User: The target is addiction module toxin RelE from unclassified Xanthomonadales, and the binder is a nanobody. Both chains are numbered sequentially from the first residue shown.
Target sequence: MRRLNLSRSAEKSLRRVPQKPQKQLAEKLLQLSIDPRPADSIKLADSDYFRVRVADYRIVYAFSTTTVEVLLVDHRDQVYRRLPR
Starting binder sequence, the first template: QVQLQESGGGLVQPGGSLRLSCAASGDTSRIAAVGWYRQAPGHQRELVAVKYRVLPPIYTESVKGRFTISRDNARKMVYLQMNSLKPEDTAVYYCNARVFKGATSDRGFEDYWGQGTQVTVSS

The predicted pose of the binder on its target:
């Protein structure tokens, strides 16, 4: 099981998520810690980042052999979309 | 720096309960997650439970429904309530804090560990 590292940006976004989808996001994050490349994951072009969808939200992350680095949690509303460099 | 001190370990019969405590001191303002890990003789240290600031607790499958992690921010305490204990829960239990490296850094973490407390489940 890989360790989850939540960025400050991901944390801030998660604080604003309603309780039910927040539980769904938490369950998906646990799955990623076990298998960071589920069938529904998409590698983002020209990057080492991956994306999965959970309800109306997206998780952007990277991983190593020991960690899953959660960079962003976005609502599909484009206002909150950000990727670190 | 964060310092962690565990307590509450001991010998207990199968089916019994224990409550582990972890006192945190030092610069606790940057703690991103707190957790409990355990290590049995001949095994690698494994996750038991973790509490992030904004997520429900995450538990390893073998303890789900039996163990509960909680945090008292005012007292700077982390707890692990362990119910329905089994011989396979026998291990040294370590408190962990995962800390953001800087006040403004979006990434980068350091781990701090306690010294461990022994839990033995035996008849």
């Amino acid at each position: 099981m890989r360790r989850l590292n939540l960025s400050r940006s991901a944390e801030k976004s998660l604080r604003r998520v309603p309780q039910k989808p927040q539980k769904q996001l938490a369950e998906k994050l646990l799955q990623l810690s076990i298998d960071p490349r589920p069938a529904d994951s998409i590698k983002l072009a020209d990057s080492d980042y991956f994306r999965v969808r959970v309800a109306d939200y997206r998780i952007v992350y990277a991983f190593s052999t020991t960690t899953v680095e959660v960079l962003l949690v976005d609502h599909r509303d484009q206002v909150y979309r950000r990727l670190p460099r | 720096q964060v310092q962690l001190q565990e307590s509450g370990g001991g010998l207990v019969q199968p089916g019994g309960s224990l409550r582990l405590s972890c006192a945190a001191s030092g610069d606790t303002s940057r703690i991103a997650a707190v957790g409990w890990y355990r290590q049995a003789p001949g095994h690698q240290r494994e996750l038991v439970a973790v509490k992030y600031r904004v997520l429900p607790p995450i538990y390893t499958e073998s303890v789900k429904g039996r163990f509960t992690i909680s945090r008292d921010n005012a007292r700077k305490m982390v707890y692990l309530q362990m119910n329905s204990l089994k011989p396979e829960d026998t291990a040294v239990y370590y408190c962990n804090a995962r800390v953001f490296k800087g006040a403004t850094s979006d990434r980068g973490f350091e781990d701090y560990w306690g010294q461990g407390t022994q839990v033995t489940v035996s008849s």
The structures here are computed, and so is the direction of every binding change; no measurement has confirmed either. First trial: F100L, in CDR3. Does this variant bind the target more tightly than the template does?

Advisor: No, the prediction is much weaker binding, and the template stays as it is. In the template, Phe100 lies against the target's Arg8, on a helix. With Leu100 the model settles on no trustworthy placement, so no new contacts can be read. Leucine keeps the oily character but loses the flat aromatic ring, which may be what suits the arginine.

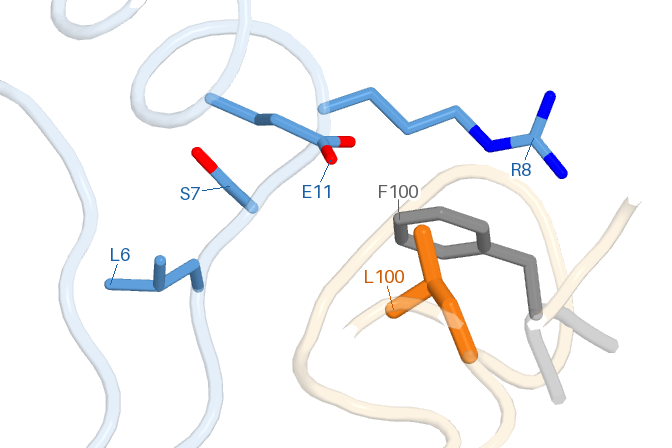
Close-up of F100L, with the old side chain in gray, the new one in orange and target residues Leu6, Ser7, Arg8 and Glu11 in blue. Throughout, dashed lines are the polar contacts of just the one model drawn; the text counts only contacts that most of the models share.

User: Same position, but polar this time: F100N. Characterise the effect on binding to the target.

Advisor: Unfavourable: binding is predicted to suffer badly, and the template is kept. Phe100's contact with the target's Arg8 is again the one at stake, and again the variant's placement is too uncertain to read. Asparagine is smaller than phenylalanine and has no ring, so it probably cannot cover Arg8 in the same way.

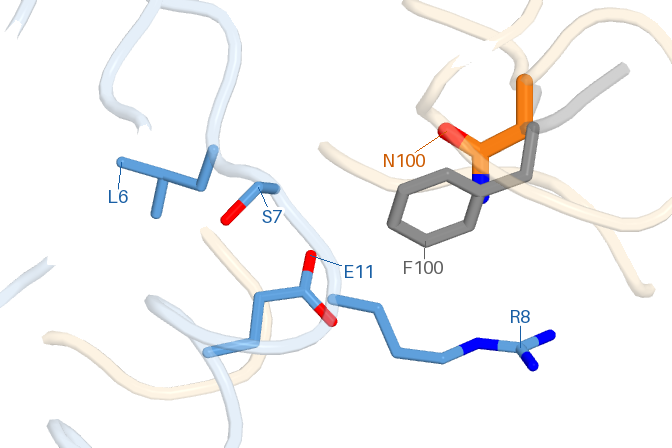
Close-up of F100N, with target residues Leu6, Ser7, Arg8 and Glu11.

User: Now two substitutions together, I58K/S105E, one in CDR2 and one in CDR3. What is their impact on the binding strength of this binder?

Advisor: Binding strength is predicted to decrease greatly, so neither is carried forward. In the template, Ile58 packs against the target's Leu30, while the backbone of Ser105 hydrogen-bonds to Arg8. The double variant gives no reliable pose. Putting lysine's charge beside a leucine is a plausible problem, but the trial cannot divide the loss between the two changes.

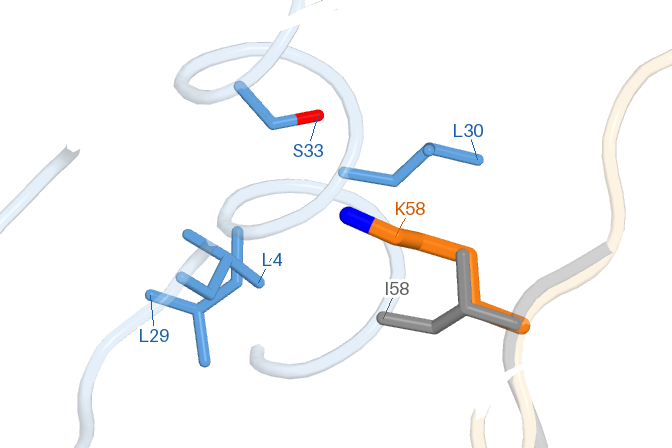
Close-up of I58K, with the variant laid onto the earlier design's pose and target residues Leu4, Leu29, Leu30 and Ser33 shown.

User: Next is R53Y, in CDR2. For this variant, which way does binding to the target move?

Advisor: Downward: binding is predicted to deteriorate sharply, and the template does not change. Arg53 forms a salt bridge with the target's Glu11, although it also sits near two like charges, Arg8 and Arg15. The model cannot place Tyr53 with confidence. Tyrosine is neutral, so the likeliest cost is the lost charge pairing with Glu11.

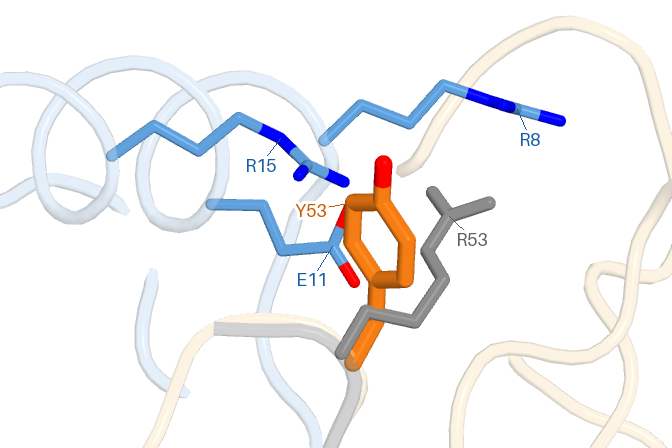
Close-up of R53Y, with the variant laid onto the earlier design's pose and target residues Arg8, Glu11 and Arg15 shown.

User: Back to position 100 with a longer polar side chain: F100Q. Characterise the binding outcome.

Advisor: Impaired binding is the prediction, a plain loss, and the template stands. This time the contacts can be read. Gln100 keeps no steady contact with the target, whereas Phe100 lay on Arg8. Elsewhere, the binder's Tyr52 no longer packs on Leu6, and the backbone of Gly102 loses its hydrogen bond to Arg8. As with leucine and asparagine, the missing aromatic ring is a reasonable explanation.

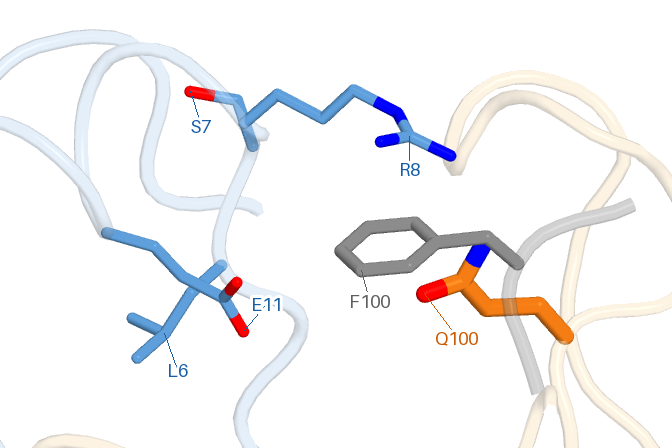
Close-up of F100Q, with target residues Leu6, Ser7, Arg8 and Glu11.

User: Another pair, both in CDR3: N96Y/T104M. Tell me if it compromises binding.

Advisor: Yes, binding is predicted to be heavily compromised, and the template is retained. Neither original residue does much at the interface: Asn96 has no steady contact with the target, and Thr104 only grazes Arg8. Both replacements are bulkier, and the pair yields no dependable pose. Crowding is a fair guess, but the two effects cannot be separated here.

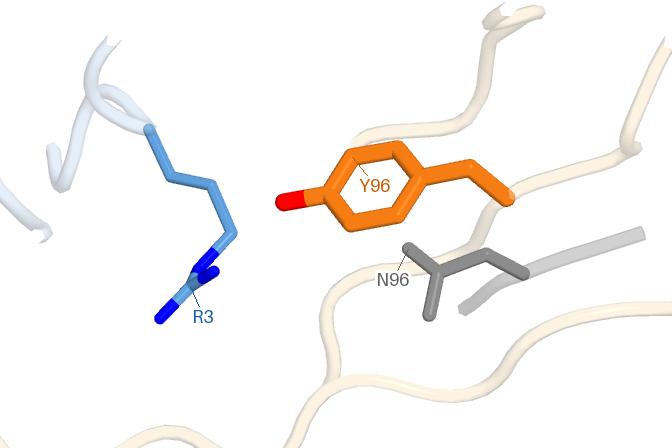
Close-up of N96Y, with target residue Arg3.

User: On the same template, F109M, also in CDR3. Does the variant bind the target more tightly than the template does?

Advisor: No, it is predicted to bind far less tightly, so Phe109 stays. Phe109 packs on the target's Asn5; Met109 packs on Leu6 instead, and the binder's Leu55 loses its own contact with Leu6. There are gains too: Arg98 hydrogen-bonds to the backbone of Leu4, and Phe100 reaches Glu11. The contact list alone doesn't explain so large a drop, though the loss of an aromatic ring beside Asn5 may contribute.

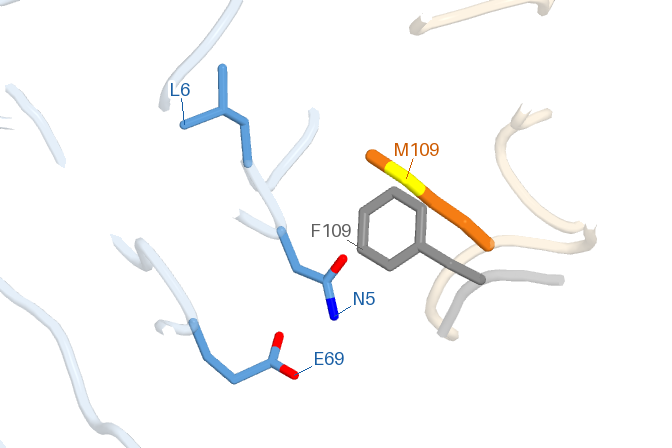
Close-up of F109M, with target residues Asn5, Leu6 and Glu69.

User: N96R takes position 96 on its own. Characterise its effect on binding to the target.

Advisor: Unfavourable: a large loss of binding is predicted, and the template is unchanged. Asn96 makes no steady contact in the template, and the pose with Arg96 is not reliable enough to read. Arginine, like the tyrosine tried earlier, is much larger than asparagine, so limited room is a possible reason. It would also add a positive charge in the neighbourhood of the target's Arg3.

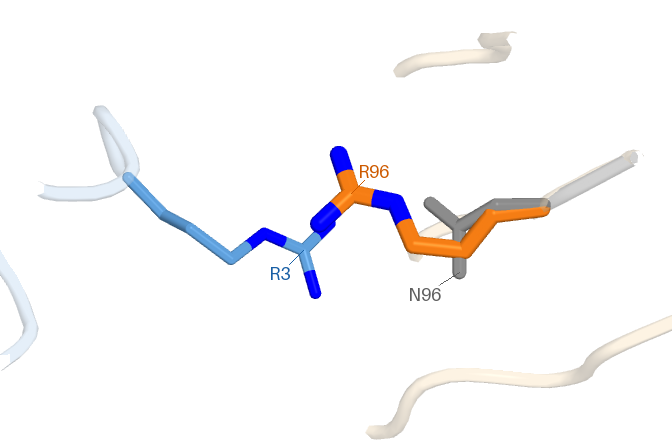
Close-up of N96R, with the variant laid onto the earlier design's pose and target residue Arg3 shown.

User: R53F returns to CDR2. What is its impact on the binding strength of this binder?

Advisor: Binding strength is predicted to fall steeply, and Arg53 remains in the template. Its salt bridge with the target's Glu11 is again what the substitution puts at risk, and again the model finds no dependable placement. Phenylalanine and tyrosine share the lack of a positive charge, which fits both results.

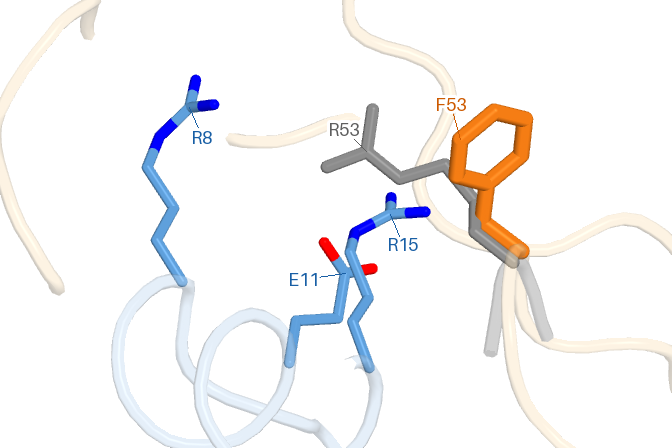
Close-up of R53F, with the variant laid onto the earlier design's pose and target residues Arg8, Glu11 and Arg15 shown.

User: E110F swaps an acidic residue for an aromatic one, late in CDR3. Which way does binding move?

Advisor: No directional change: binding is predicted to stay about the same, and the template is not replaced. Glu110 has no steady contact with the target, and neither does Phe110. A side chain that stays off the target has little direct influence on binding, even when its chemistry changes this much.

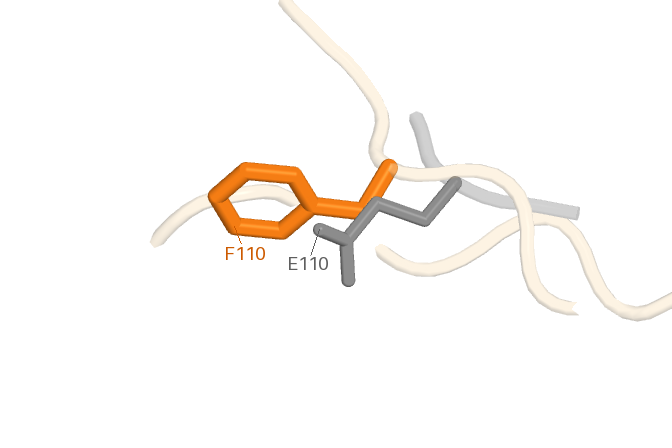
Close-up of E110F, where no target residue is near enough to be drawn.

User: Position 58 again, this time alone: I58F. Characterise the binding outcome.

Advisor: Improved binding is the prediction, a plain gain, and I58F is carried into the template. Ile58 packs only on the target's Leu30, while Phe58 covers Leu4, Leu29 and Leu30. A larger oily side chain suits this leucine-rich patch. The gain comes despite losses elsewhere, including the salt bridge between the binder's Asp111 and the target's Arg3. The binder's Val50 now packs on Arg3.

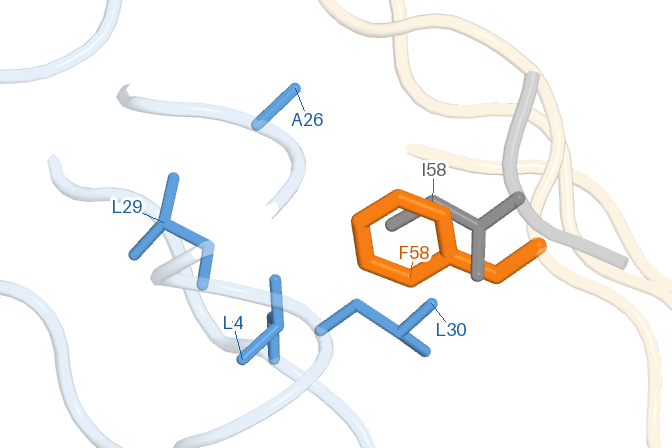
Close-up of I58F, with target residues Leu4, Ala26, Leu29 and Leu30.

User: With Phe58 in the template, the next trial is F58L/F109M. Tell me if it compromises binding.

Advisor: Yes, a severe loss is predicted, and the template keeps both phenylalanines. Leu58 only grazes the target's Leu30, giving up the broader contact Phe58 had with Leu4, Leu29 and Leu30. Met109 touches Asn5 and Leu6. The Asp111 salt bridge with Arg3 returns, but Val50 loses Arg3 and Pro56 loses Ala26. The smaller side chain at 58 probably hurts; F109M was also unfavourable alone, so the loss can't be assigned to either one.

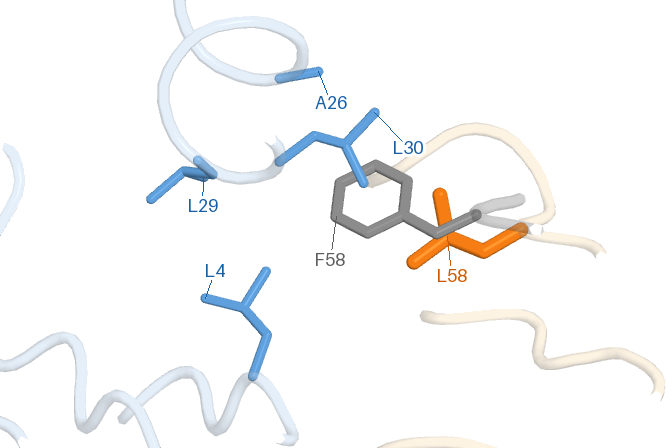
Close-up of F58L, with target residues Leu4, Ala26, Leu29 and Leu30.

User: A32S is a small change in CDR1. Does the variant bind the target more tightly than the template does?

Advisor: Yes, more tightly, by a plain predicted margin, and A32S joins the template. The contacts don't explain why. Ser32, like Ala32, hardly meets the target's Glu11. Leu55 regains packing on Leu14, but the binder's Asp106 loses hydrogen bonds to Arg8 and Ser9. All that can be said is that a small polar residue is accepted here.

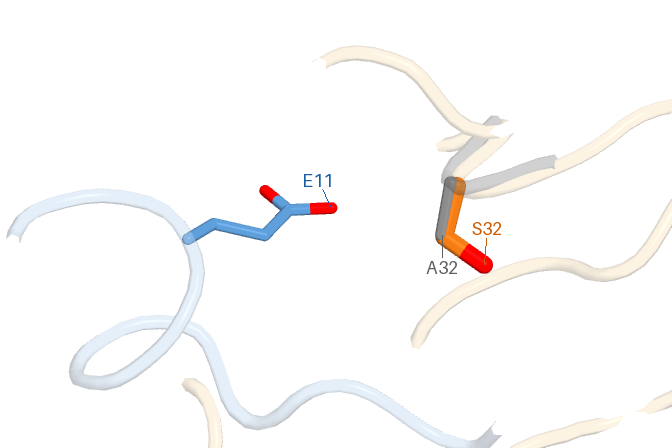
Close-up of A32S, with target residue Glu11.

User: Two substitutions on that updated template: V54S/R98W, in CDR2 and CDR3. Characterise their effect on binding to the target.

Advisor: Unfavourable: binding is predicted to suffer greatly, and neither is kept. Val54 packs on the target's Glu11, Leu14 and Arg15. Arg98 packs on Arg3, a like charge, and hydrogen-bonds to Asn5. The variant has no trustworthy pose. Serine offers less oily surface than valine, which may matter next to Leu14, but the share belonging to each change is unknown.

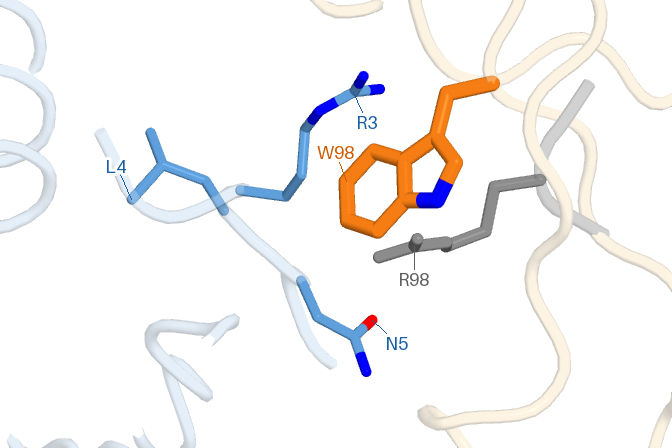
Close-up of R98W, with target residues Arg3, Leu4 and Asn5.

User: T104F revisits position 104 by itself. What is its impact on the binding strength of this binder?

Advisor: Binding strength is predicted to decrease greatly, so Thr104 stays. Phe104 actually gains contact, packing on the target's Arg8 where Thr104 only brushed it. But the backbone of Gly102 loses its hydrogen bond to Arg8, and Phe100 gives up Glu11. The bulkier ring may disturb its neighbours in the loop, so extra contact at one position need not help the whole interface.

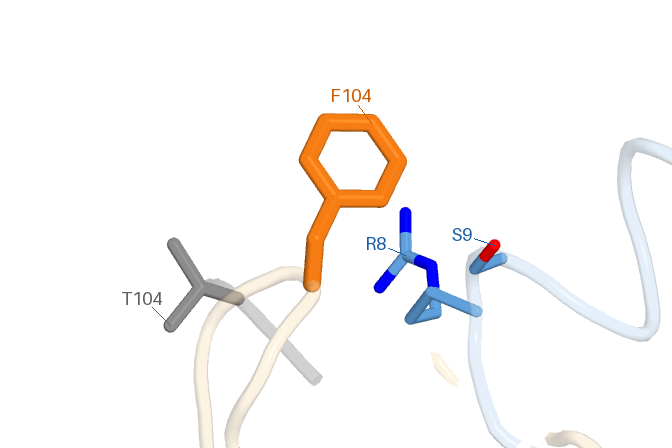
Close-up of T104F, with the old binder laid onto the new pose and target residues Arg8 and Ser9 shown.

User: Y52K is next, in CDR2. Which way does binding to the target move?

Advisor: Downward: a large deterioration is predicted, and the template holds. Tyr52 packs on the target's Leu4 and Leu6, and its side chain hydrogen-bonds to the backbone of Leu4. Lys52 has no dependable placement. Lysine lacks the aromatic ring and brings a charge to an oily spot, a likely mismatch.

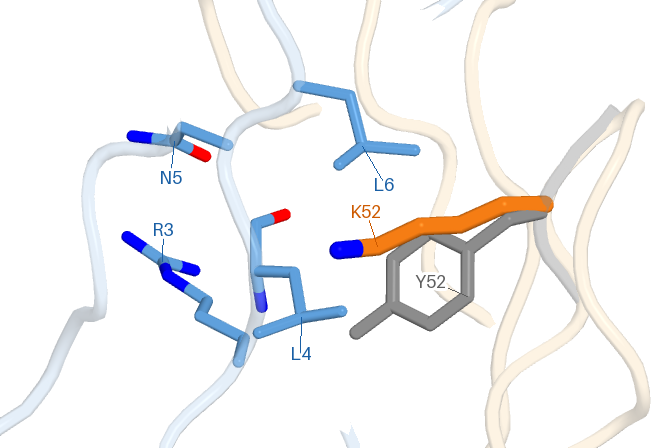
Close-up of Y52K, with the variant laid onto the earlier design's pose and target residues Arg3, Leu4, Asn5 and Leu6 shown.

User: And the much smaller Y52S? Characterise the binding outcome.

Advisor: Impaired binding, again by a large predicted margin, and Tyr52 is kept. The same contacts with the target's Leu4 and Leu6 are at stake, and the new pose is too uncertain to read. Serine can still hydrogen-bond, but it is too small to replace the ring's packing, which probably accounts for much of the loss.

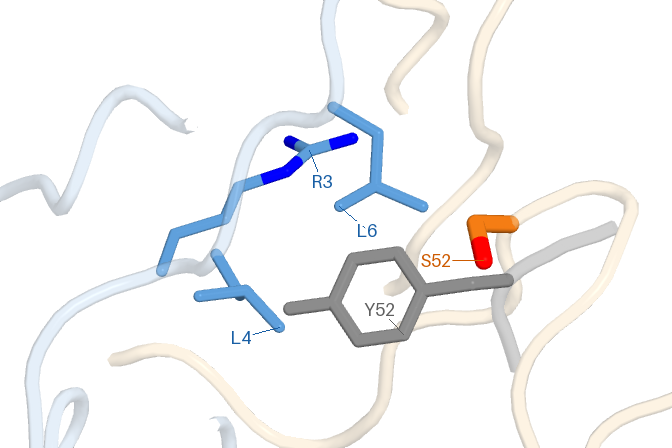
Close-up of Y52S, with target residues Arg3, Leu4 and Leu6.

User: In CDR1, S32I places a branched, oily side chain at position 32. Tell me if it compromises binding.

Advisor: Yes, binding is predicted to be badly compromised, and Ser32 remains. Ser32 has only a marginal contact with the target's Glu11, and the model gives no reliable pose for Ile32. Alanine and serine, both small, are tolerated at this position, so isoleucine's bulk is the likelier difficulty.

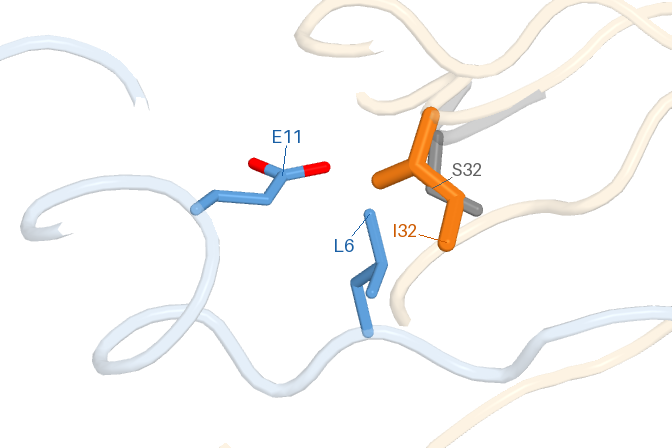
Close-up of S32I, with the variant laid onto the earlier design's pose and target residues Leu6 and Glu11 shown.

User: One more CDR3 pair: R98G/G102D. Does the variant bind the target more tightly than the template does?

Advisor: Yes, more tightly, a plain predicted gain, and both substitutions enter the template. Gly98 barely meets the target's Arg3, so the packing there and the hydrogen bond to Asn5 go, but so does a like charge near Arg3. Asp102 keeps the backbone hydrogen bond to Arg8 and adds a negative charge near that arginine. Asp106 also regains hydrogen bonds to the backbone of Arg8 and Ser9. Better charge matching could explain the gain, though the two changes are not separated.

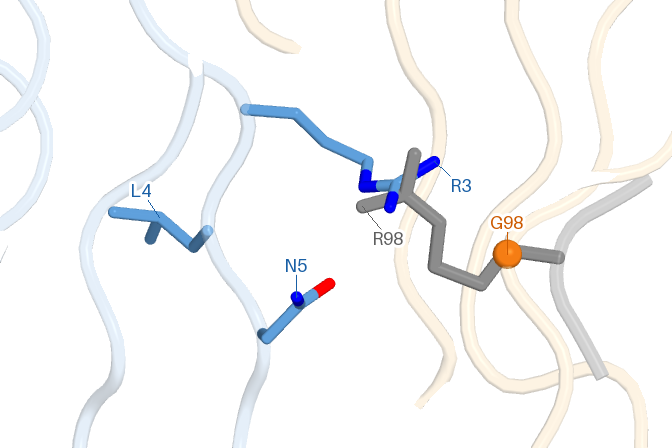
Close-up of R98G, with target residues Arg3, Leu4 and Asn5.

User: Which design is the overall best, then?

Advisor: The last template, which carries A32S, I58F, R98G and G102D. It is predicted to bind far more tightly than the starting design.
Final binder sequence: QVQLQESGGGLVQPGGSLRLSCAASGDTSRISAVGWYRQAPGHQRELVAVKYRVLPPFYTESVKGRFTISRDNARKMVYLQMNSLKPEDTAVYYCNAGVFKDATSDRGFEDYWGQGTQVTVSS

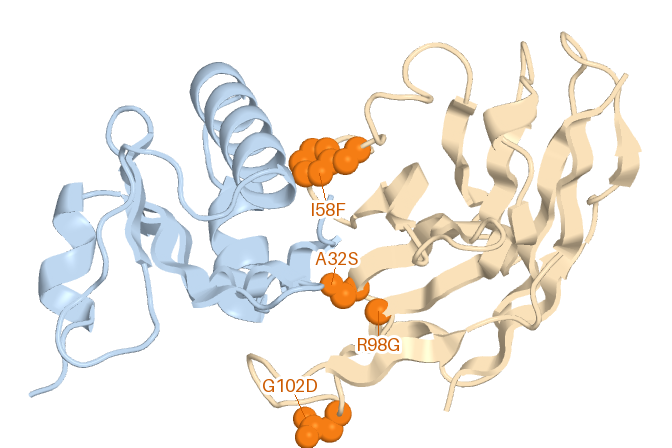
The whole final complex, with the target in pale blue, the binder in pale orange and the side chains that differ from the start as orange spheres.

User: What does this target want from a binder?

Advisor: The predictions favor an oily CDR2 surface with one well-placed positive charge, and a CDR3 that holds Arg8.

In CDR2, position 58 wants a large aromatic side chain against the target's Leu4, Leu29 and Leu30. Phenylalanine is favored over isoleucine; leucine and lysine did poorly, though each was tried with a second change. Position 52 wants tyrosine, which packs on Leu4 and hydrogen-bonds to its backbone; lysine and serine do not replace it. Position 53 wants arginine to pair with Glu11, and neutral aromatics fail there. Val54 and Leu55 add oily packing around Leu14 and Leu29, but V54S was tried only alongside R98W.

In CDR3, position 100 wants phenylalanine against Arg8: leucine, asparagine and glutamine are all predicted to be worse. Phenylalanine is also favored over methionine at 109, beside Asn5. Backbone hydrogen bonds from positions 102, 103 and 105 help hold Arg8, and Asp106 bonds to Arg8 and Ser9. Asp111 can pair with Arg3, yet one improved variant lacked that salt bridge.

Avoid bulk where there is little contact to gain: isoleucine at 32, phenylalanine at 104, arginine at 96. Be wary of extra positive charge near the target's arginines, unless, like Arg53, it has an acidic partner. Glycine at 98 with aspartate at 102 is favored as a pair; which of them matters more remains open. Position 110 stays off the target, and the one change tried there made little difference.